Interviewer: The target is a putative bacterial N-formylglutamate amidohydrolase: MSSENLLGPEDPAPVELVNPKGRAPLLLVCEHAGQAVPARLGRLGLTQADLDDHIGWDIGAAALARRLALALDAPAVLQRYSRLVIDCNRPPEAPDAMPEVSDARPVPGNHALSEAARRARIDEIFTPFQEAVARQLARSGLRATFSIHSYTPRMRDGQPRAWDAGFLFREDRATSERLARALQALSGDLTIGLNQPYDVDAASDWFVPRHAEPSGLPHSLVEIRNDHIREASGQALWTTRLAHIFRPFLMETSA

The starting binder is a nanobody: QVQLVESGGGLVQPGGSLRLSCAASGSNIEYSIMGWYRQAPGKQRELVAHILDDLITNYADSVKGRFTISRDNAKNTVYLQMNSLKPEDTAVYYCNEIGDLDYPFDEDYPDQFSSWGQGTQVTVSS

The two are predicted to dock like this:
Amino acid sequence: MSSENLLGPEDPAPVELVNPKGRAPLLLVCEHAGQAVPARLGRLGLTQADLDDHIGWDIGAAALARRLALALDAPAVLQRYSRLVIDCNRPPEAPDAMPEVSDARPVPGNHALSEAARRARIDEIFTPFQEAVARQLARSGLRATFSIHSYTPRMRDGQPRAWDAGFLFREDRATSERLARALQALSGDLTIGLNQPYDVDAASDWFVPRHAEPSGLPHSLVEIRNDHIREASGQALWTTRLAHIFRPFLMETSA
Amino acid sequence: QVQLVESGGGLVQPGGSLRLSCAASGSNIEYSIMGWYRQAPGKQRELVAHILDDLITNYADSVKGRFTISRDNAKNTVYLQMNSLKPEDTAVYYCNEIGDLDYPFDEDYPDQFSSWGQGTQVTVSS
């Protein structure tokens, strides 16, 4: 029925492929990398300041993912559109995939969405991203996959979050524990969480249950507190930290 | 703003060795991804090697096993040790600091946030 596509000629493609010919046996993913909103949706009724804040994207995560991809010679798949348009780490039917409220802030452009409007976001933004991840995961010889995220030190209605970083998992606890121990050994003053600040669940998450677990690869969803990676110096430091703890997976033989 | 100055180029016979240096000033490069690129006449600039630190390095296939990239953060300097040089290694060699990656990758302008040196000539001929 739609006579117009959601994405017009001036809208960016939903997928950013970084280092797509990278030779490392690792896939990096960043579902909340971008802040783009289709021109036809304006700013979803929000201010630019809201879209620049953690509700709009994972502050610093894209820069971290790009730095890691180049440093490790690994491919990375990044989503260019704001998580407020459609959250690519949620099943599309989840109530918070196209949230009407995020961190106590109404998102007017998501109120009373028609089924056609929802389908357009799924077809033009969500699905191309998931297909790009799946294509990369189908490459032979991969030994691990990691999703790169950031989180705010405090939600408006929440308690301060003391963890500097977290490793999130469902079935593959061993990979997250290995990463956490390695990071702790490198940096003794960090407070590192397992399944912090969030749990992972098949009804509410996508990367872990829908990509990583079916692949059979060692995996983790990595969360860095965003106050650590707002600036280039922190992004550089955390790139070094994560590159060192990811590197052993690149050197392991499949057996 | 970082300033990069390459040195150590010259004329060498096939099979010889050279060590290139890239001295950085104006900014600390400790956590930067640093690289060496080269450009032969009439060709595009190509990656030779890059380094995050002494454990995380990458090399172009054409130089693997012959060239070694390293860094000395106390001296704010990056090196390229070039052994077993071949005539096809003849080029101007450029040092590079990969810049701010907060912005989306742009295939048309891949080095728009990078800092480059002026280059040092390496010539391999009998």

Numbering is sequential along each chain, with no antibody scheme. Where do they meet?

Designer: Mainly on the target's helices around R66–A71 and Q235–R247, with its E16 and R23 nearby. Nothing has been assayed; all structures and effects on binding are a model's predictions.

Interviewer: Starting from that template, how do you rate Y31R/L52A?

Designer: Very harmful, most likely. In the template, CDR1's Y31 rests on target A236, L237 and T240, and CDR2's L52 on target A71. The variant has no reliable pose. Adding charge to one largely nonpolar contact while shrinking another may be the cause.

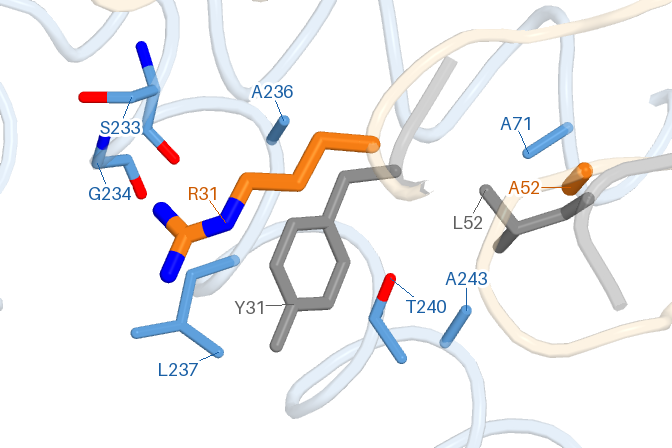
Y31R/L52A overlaid on the template's pose near target A71, A236 and T240, with old side chains gray, new ones orange and target residues blue. Only one of the repeated predictions is pictured each time, with dashes for its possible hydrogen bonds; only those that persist from model to model count as bonds in the text.

Interviewer: Is Y59L/L101I favourable or unfavourable?

Designer: Unfavourable, by prediction, and its placement is uncertain. Binder Y59 makes no lasting contact, but L101 in CDR3 lies against target R66 and R67 and hydrogen-bonds to R66 through its backbone. Isoleucine branches closer to the backbone, which might disturb that fit.

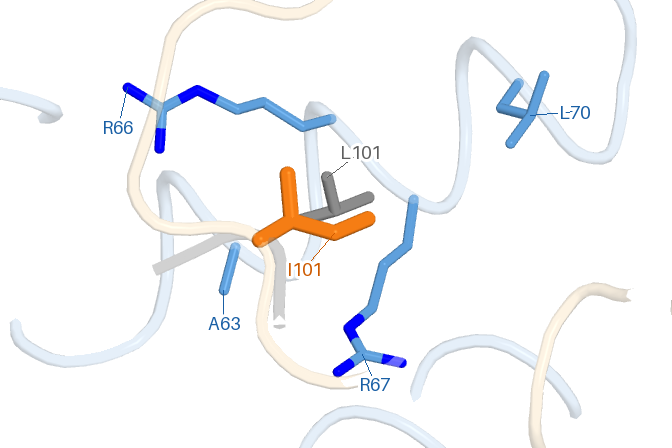
L101I beside target R66 and R67.

Interviewer: Could L55Y/N58S/D102G/Y103F give a tighter hold?

Designer: No, a far looser one is predicted, with no settled pose. Binder L55 touches target H244 and R247, N58 bonds to target A71's backbone, and D102 and Y103 both bond to target R66. Serine shortens a polar reach and glycine loosens the loop, but neither can be singled out.

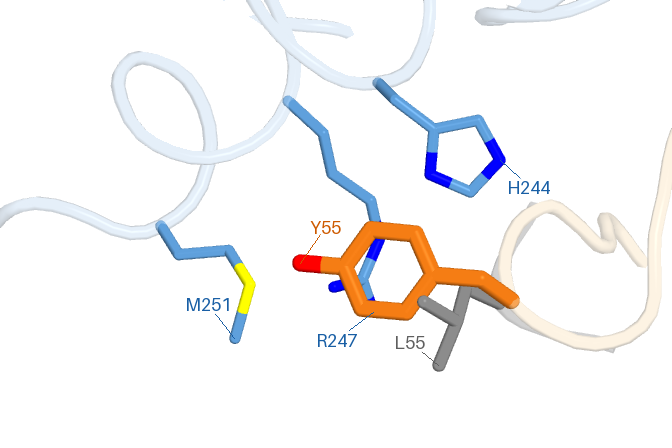
L55Y overlaid on the template's pose near target H244 and R247.

Interviewer: Suppose I claim Y103K/P104R binds better than the template. Do you agree?

Designer: I disagree; it is expected to bind worse, and docks uncertainly. Binder Y103's backbone bonds to target R66, while P104 only grazes that residue and target E16. Positive charges beside an arginine may be unwelcome, and losing proline could relax CDR3.

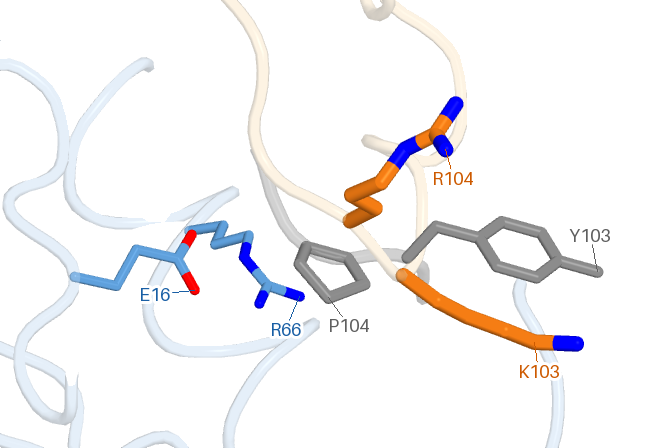
Y103K/P104R beside target E16 and R66.

Interviewer: Does L52I/I56L/N58Q/D102R leave binding unchanged?

Designer: No, predicted binding falls sharply, leaving no dependable pose. The CDR2 edits reshape residues that meet target A71, L72 and R247. D102R also reverses a charge beside target R66, so repulsion is plausible, though unproven.

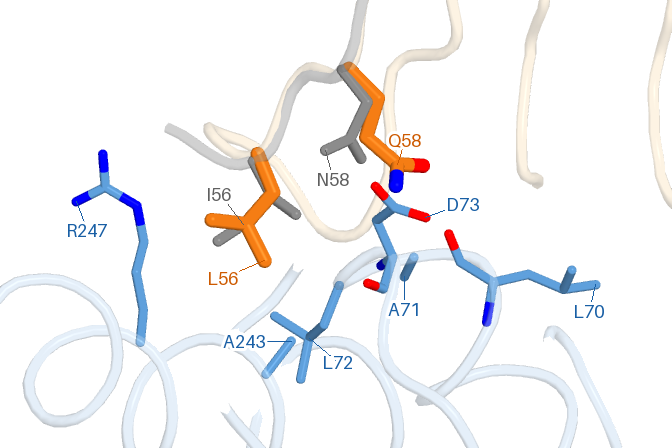
I56L/N58Q overlaid on the template's pose near target A71, L72 and R247.

Interviewer: How would you rate L55G/F105L?

Designer: Probably very harmful; the model cannot place it with confidence. Glycine removes the side chain that leans on target H244. Binder F105 bonds to target E16 through its backbone, which leucine could also do, so that contact says little about F105L's share.

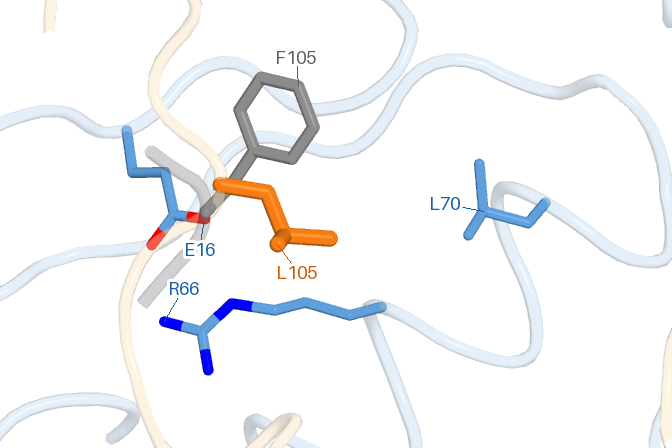
F105L near target E16, R66 and L70.

Interviewer: Is Y31E/I33V/D100N/Y103F favourable for binding?

Designer: Strongly unfavourable in the prediction, with no trustworthy pose. Glutamate replaces the ring lying on target A236 and L237, and valine trims binder I33's contact with target R67 and A71. Lost packing may matter, but the CDR3 edits, near target Q235 and R66, could contribute too.

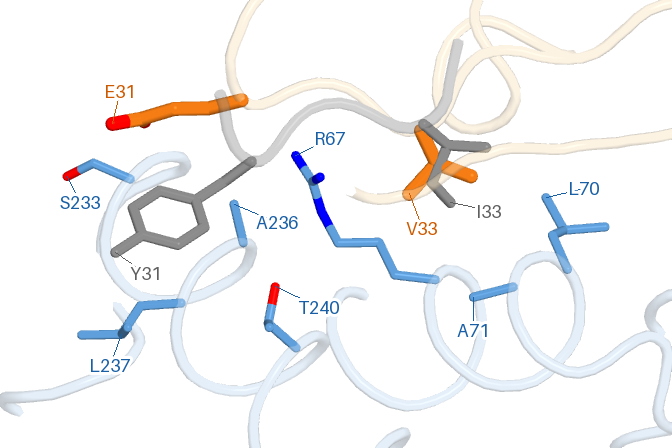
Y31E/I33V near target R67, A71 and A236.

Interviewer: Could Y103L/F105M tighten the hold?

Designer: Yes, a much tighter hold is predicted, and this becomes the template. The backbone bonds to target R66 and E16 survive, and M105 adds packing against target V18 and R66. Flexible methionine may settle where a rigid ring cannot, though L103 could share the credit. Binder P104 and Y109 also reach target R80 and L70, respectively, while L55 slips off target H244.

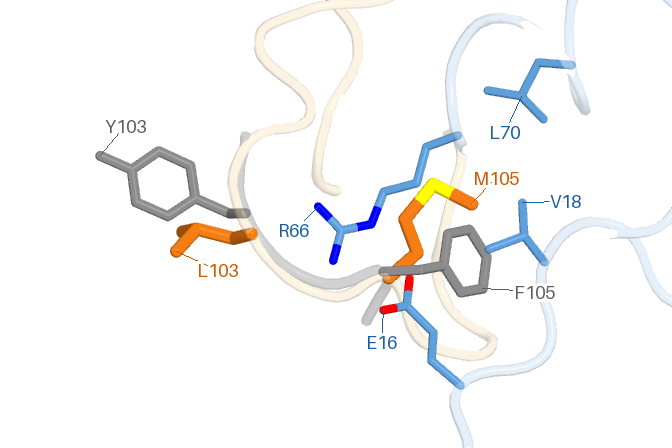
F105M/Y103L near target E16, V18 and R66.

Interviewer: I claim I56T/L103I improves on that template. Agree or disagree?

Designer: Disagree; modelled binding is far worse, and the pose is unresolved. Binder I56 now nestles among target L72, A243, H244 and R247, where smaller, polar threonine may pack poorly. Isoleucine at 103 might also strain the backbone that bonds to target R66.

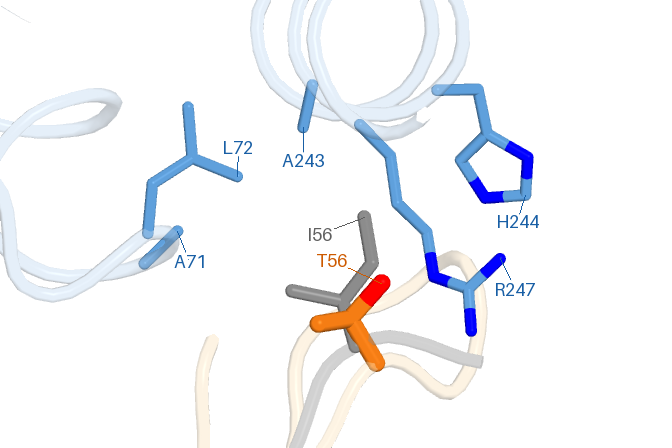
I56T overlaid on the template's pose near target L72, A243 and R247.

Interviewer: Does binding stay the same with Y31L/L101M/D102Y/M105V?

Designer: No, computed binding drops steeply, and no clear pose emerges. This step alters the ring on target A236 and much of the CDR3 stretch around target R66. Valine may be too short to reach target V18 as M105 does, but that is only one candidate.

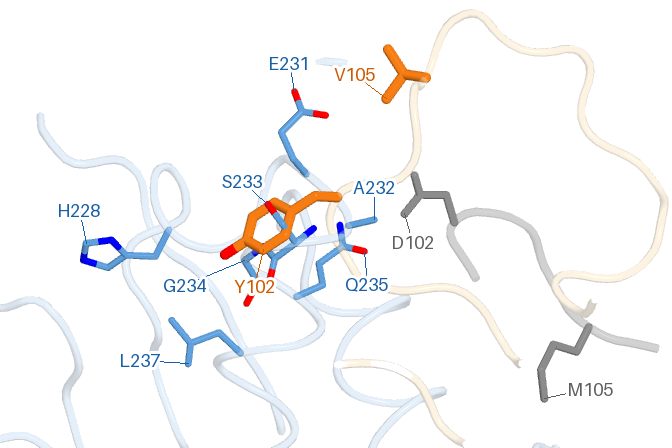
M105V/D102Y overlaid on the template's pose, with target A232, S233 and Q235.

Interviewer: What is your rating for I56L/L101F?

Designer: Beneficial, most likely, so the template takes both. F101 keeps the contacts with target R66 and R67 and adds A63; a broad ring can lie well along arginine side chains. L56 retains target A243 and trades L72, H244 and R247 for T240. Binder Y31 shifts toward target A232 and S233, gaining a backbone bond to R67. I56L also appeared in a losing step, so its context seems to matter.

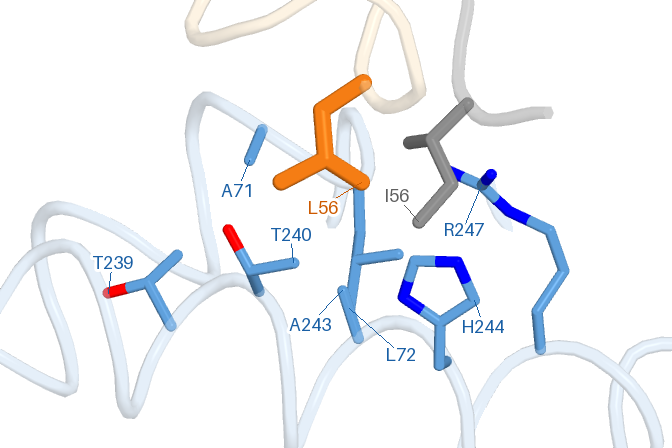
I56L near target T240, A243 and H244.

Interviewer: Which way does D53Y/F101E go, favourable or unfavourable?

Designer: Highly unfavourable, the model suggests, with no convincing pose. Binder D53 hydrogen-bonds to target T240, a fit that bulky tyrosine may spoil. Glutamate might seem to suit target R66 and R67, but it gives up the ring that covers them.

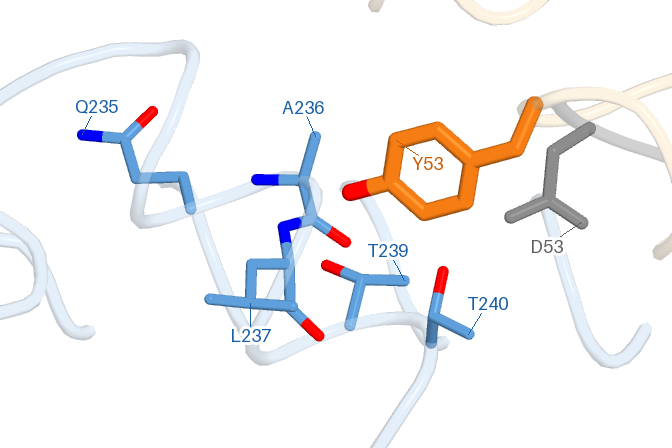
D53Y overlaid on the template's pose near target T239 and T240.

Interviewer: Might Y31F/L52I/N58K/M105E grip more tightly?

Designer: No, expect a much looser grip and an uncertain position. Glutamate replaces methionine against target V18, R66 and L70, close to the acidic E16, which could be costly. Lysine may also lose N58's bond to target A71's backbone. The subtler edits at 31 and 52 cannot be judged separately.

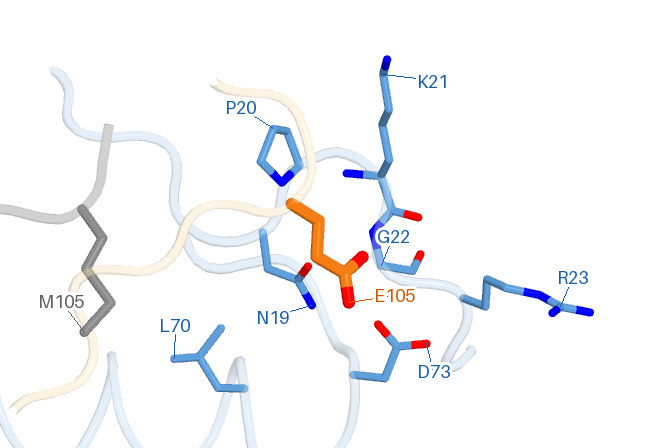
M105E overlaid on the template's pose, with target R23, L70 and D73.

Interviewer: My claim is that Y31H/F101L beats the template. Do you agree?

Designer: No, it is predicted to bind far worse. H31 keeps tyrosine's contacts, while L101 still meets target R66 and R67 but loses A63. Binder I33 and I98 even gain contacts. Smaller side chains may cover the surface less well, but the contacts hardly explain so large a drop.

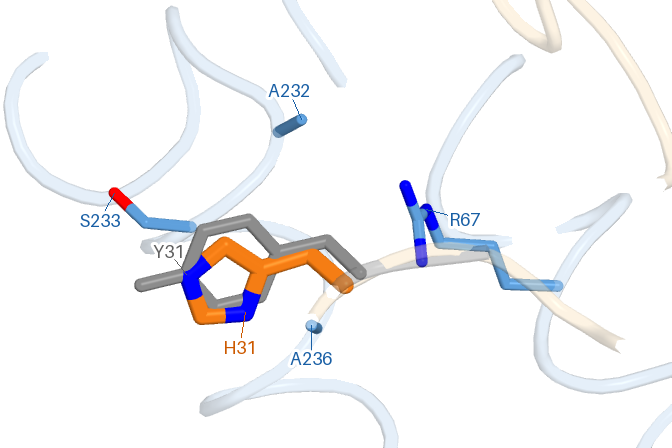
Y31H near target R67, A232, S233 and A236.

Interviewer: Is binding unchanged by I33L/L55D/G99A/P110I?

Designer: No, predicted binding rises, and this is the new template. D55 keeps leucine's contacts and adds a hydrogen bond to target H244, a natural partner for a carboxylate. Binder L33 still touches target L70, while A99 and I110 make no lasting contact. Binder D106 gains a salt bridge to target R80, possibly through a change in loop shape, and E107 leaves target P20. No single edit can claim the gain.

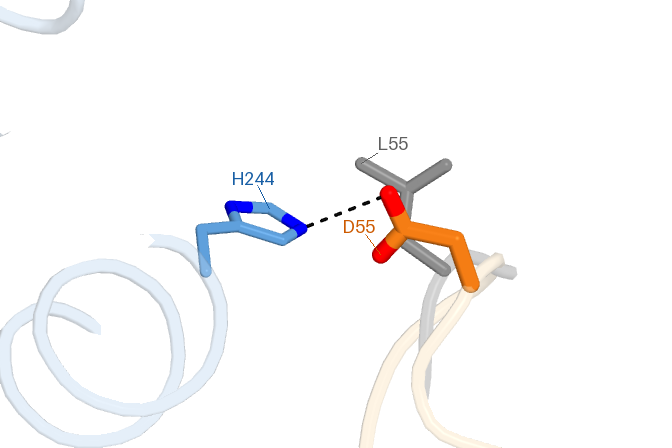
L55D beside target H244.

Interviewer: How do you rate N28D/D54E/D102N/F113Y?

Designer: Likely beneficial, and all are carried forward. N102 keeps the backbone bond to target R66, so a negative charge seems unnecessary there. The other edited residues stay clear of the target. Binder L56 gains target A71, and N58 bonds to target L70's backbone, but how the edits bring that about is unclear.

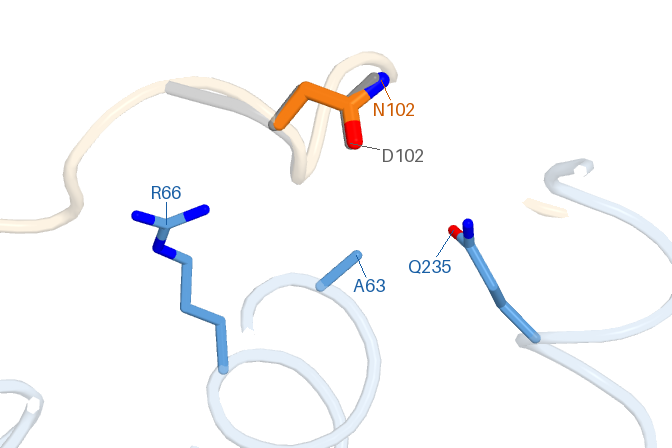
D102N near target A63, R66 and Q235.

Interviewer: Is Y31D/L33V favourable or unfavourable?

Designer: Unfavourable, as modelled. D31 keeps the backbone bond to target R67 but loses A232, while V33, like leucine, only brushes target L70. Binder F101 gains target L70, yet L52, L56 and N102 lose contacts with target R67, A71 and R66, respectively. The smaller side chains may let the loops shift.

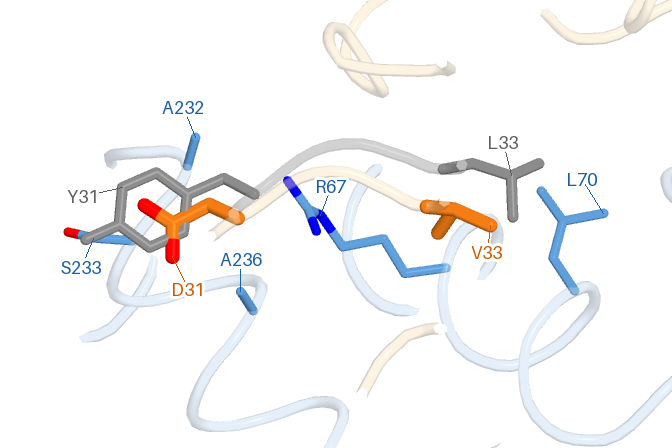
Y31D/L33V near target R67, L70 and A232.

Interviewer: Which design comes out best overall?

Designer: The template that took N28D/D54E/D102N/F113Y. It has a confidently modelled interface and is predicted to bind far better than the start: QVQLVESGGGLVQPGGSLRLSCAASGSDIEYSLMGWYRQAPGKQRELVAHILDEDLTNYADSVKGRFTISRDNAKNTVYLQMNSLKPEDTAVYYCNEIADFNLPMDEDYIDQYSSWGQGTQVTVSS

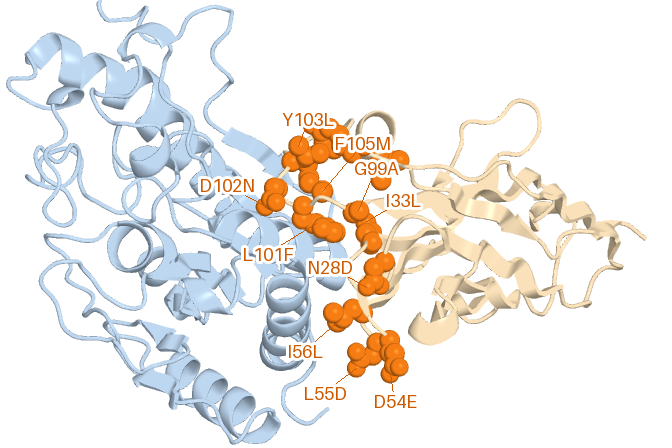
The final complex, target pale blue and binder pale orange, with side chains that differ from the start as orange spheres.

Interviewer: So what does this target want from a binder?

Designer: The predictions favor a CDR3 whose backbone at 101–103 bonds to target R66, with phenylalanine at 101, a compact polar residue at 102 and leucine at 103. Methionine at 105 packs against target V18, and D106 pairs with target R80. In CDR1 they favor tyrosine at 31, over target A232, S233 and A236; every variant replacing it fared worse.

In CDR2 they favor leucines at 52 and 56 around target A71, aspartates at 53 and 55 for target T240 and H244, and H50 and N58 bonding to the target's backbone around L70. Framework D61 pairs with target R23.

They disfavor positive charge in CDR3 near target R66, and charged or smaller replacements for the packing residues at 31, 101 and 105. Since every step combines edits, these preferences remain inferences about individual positions.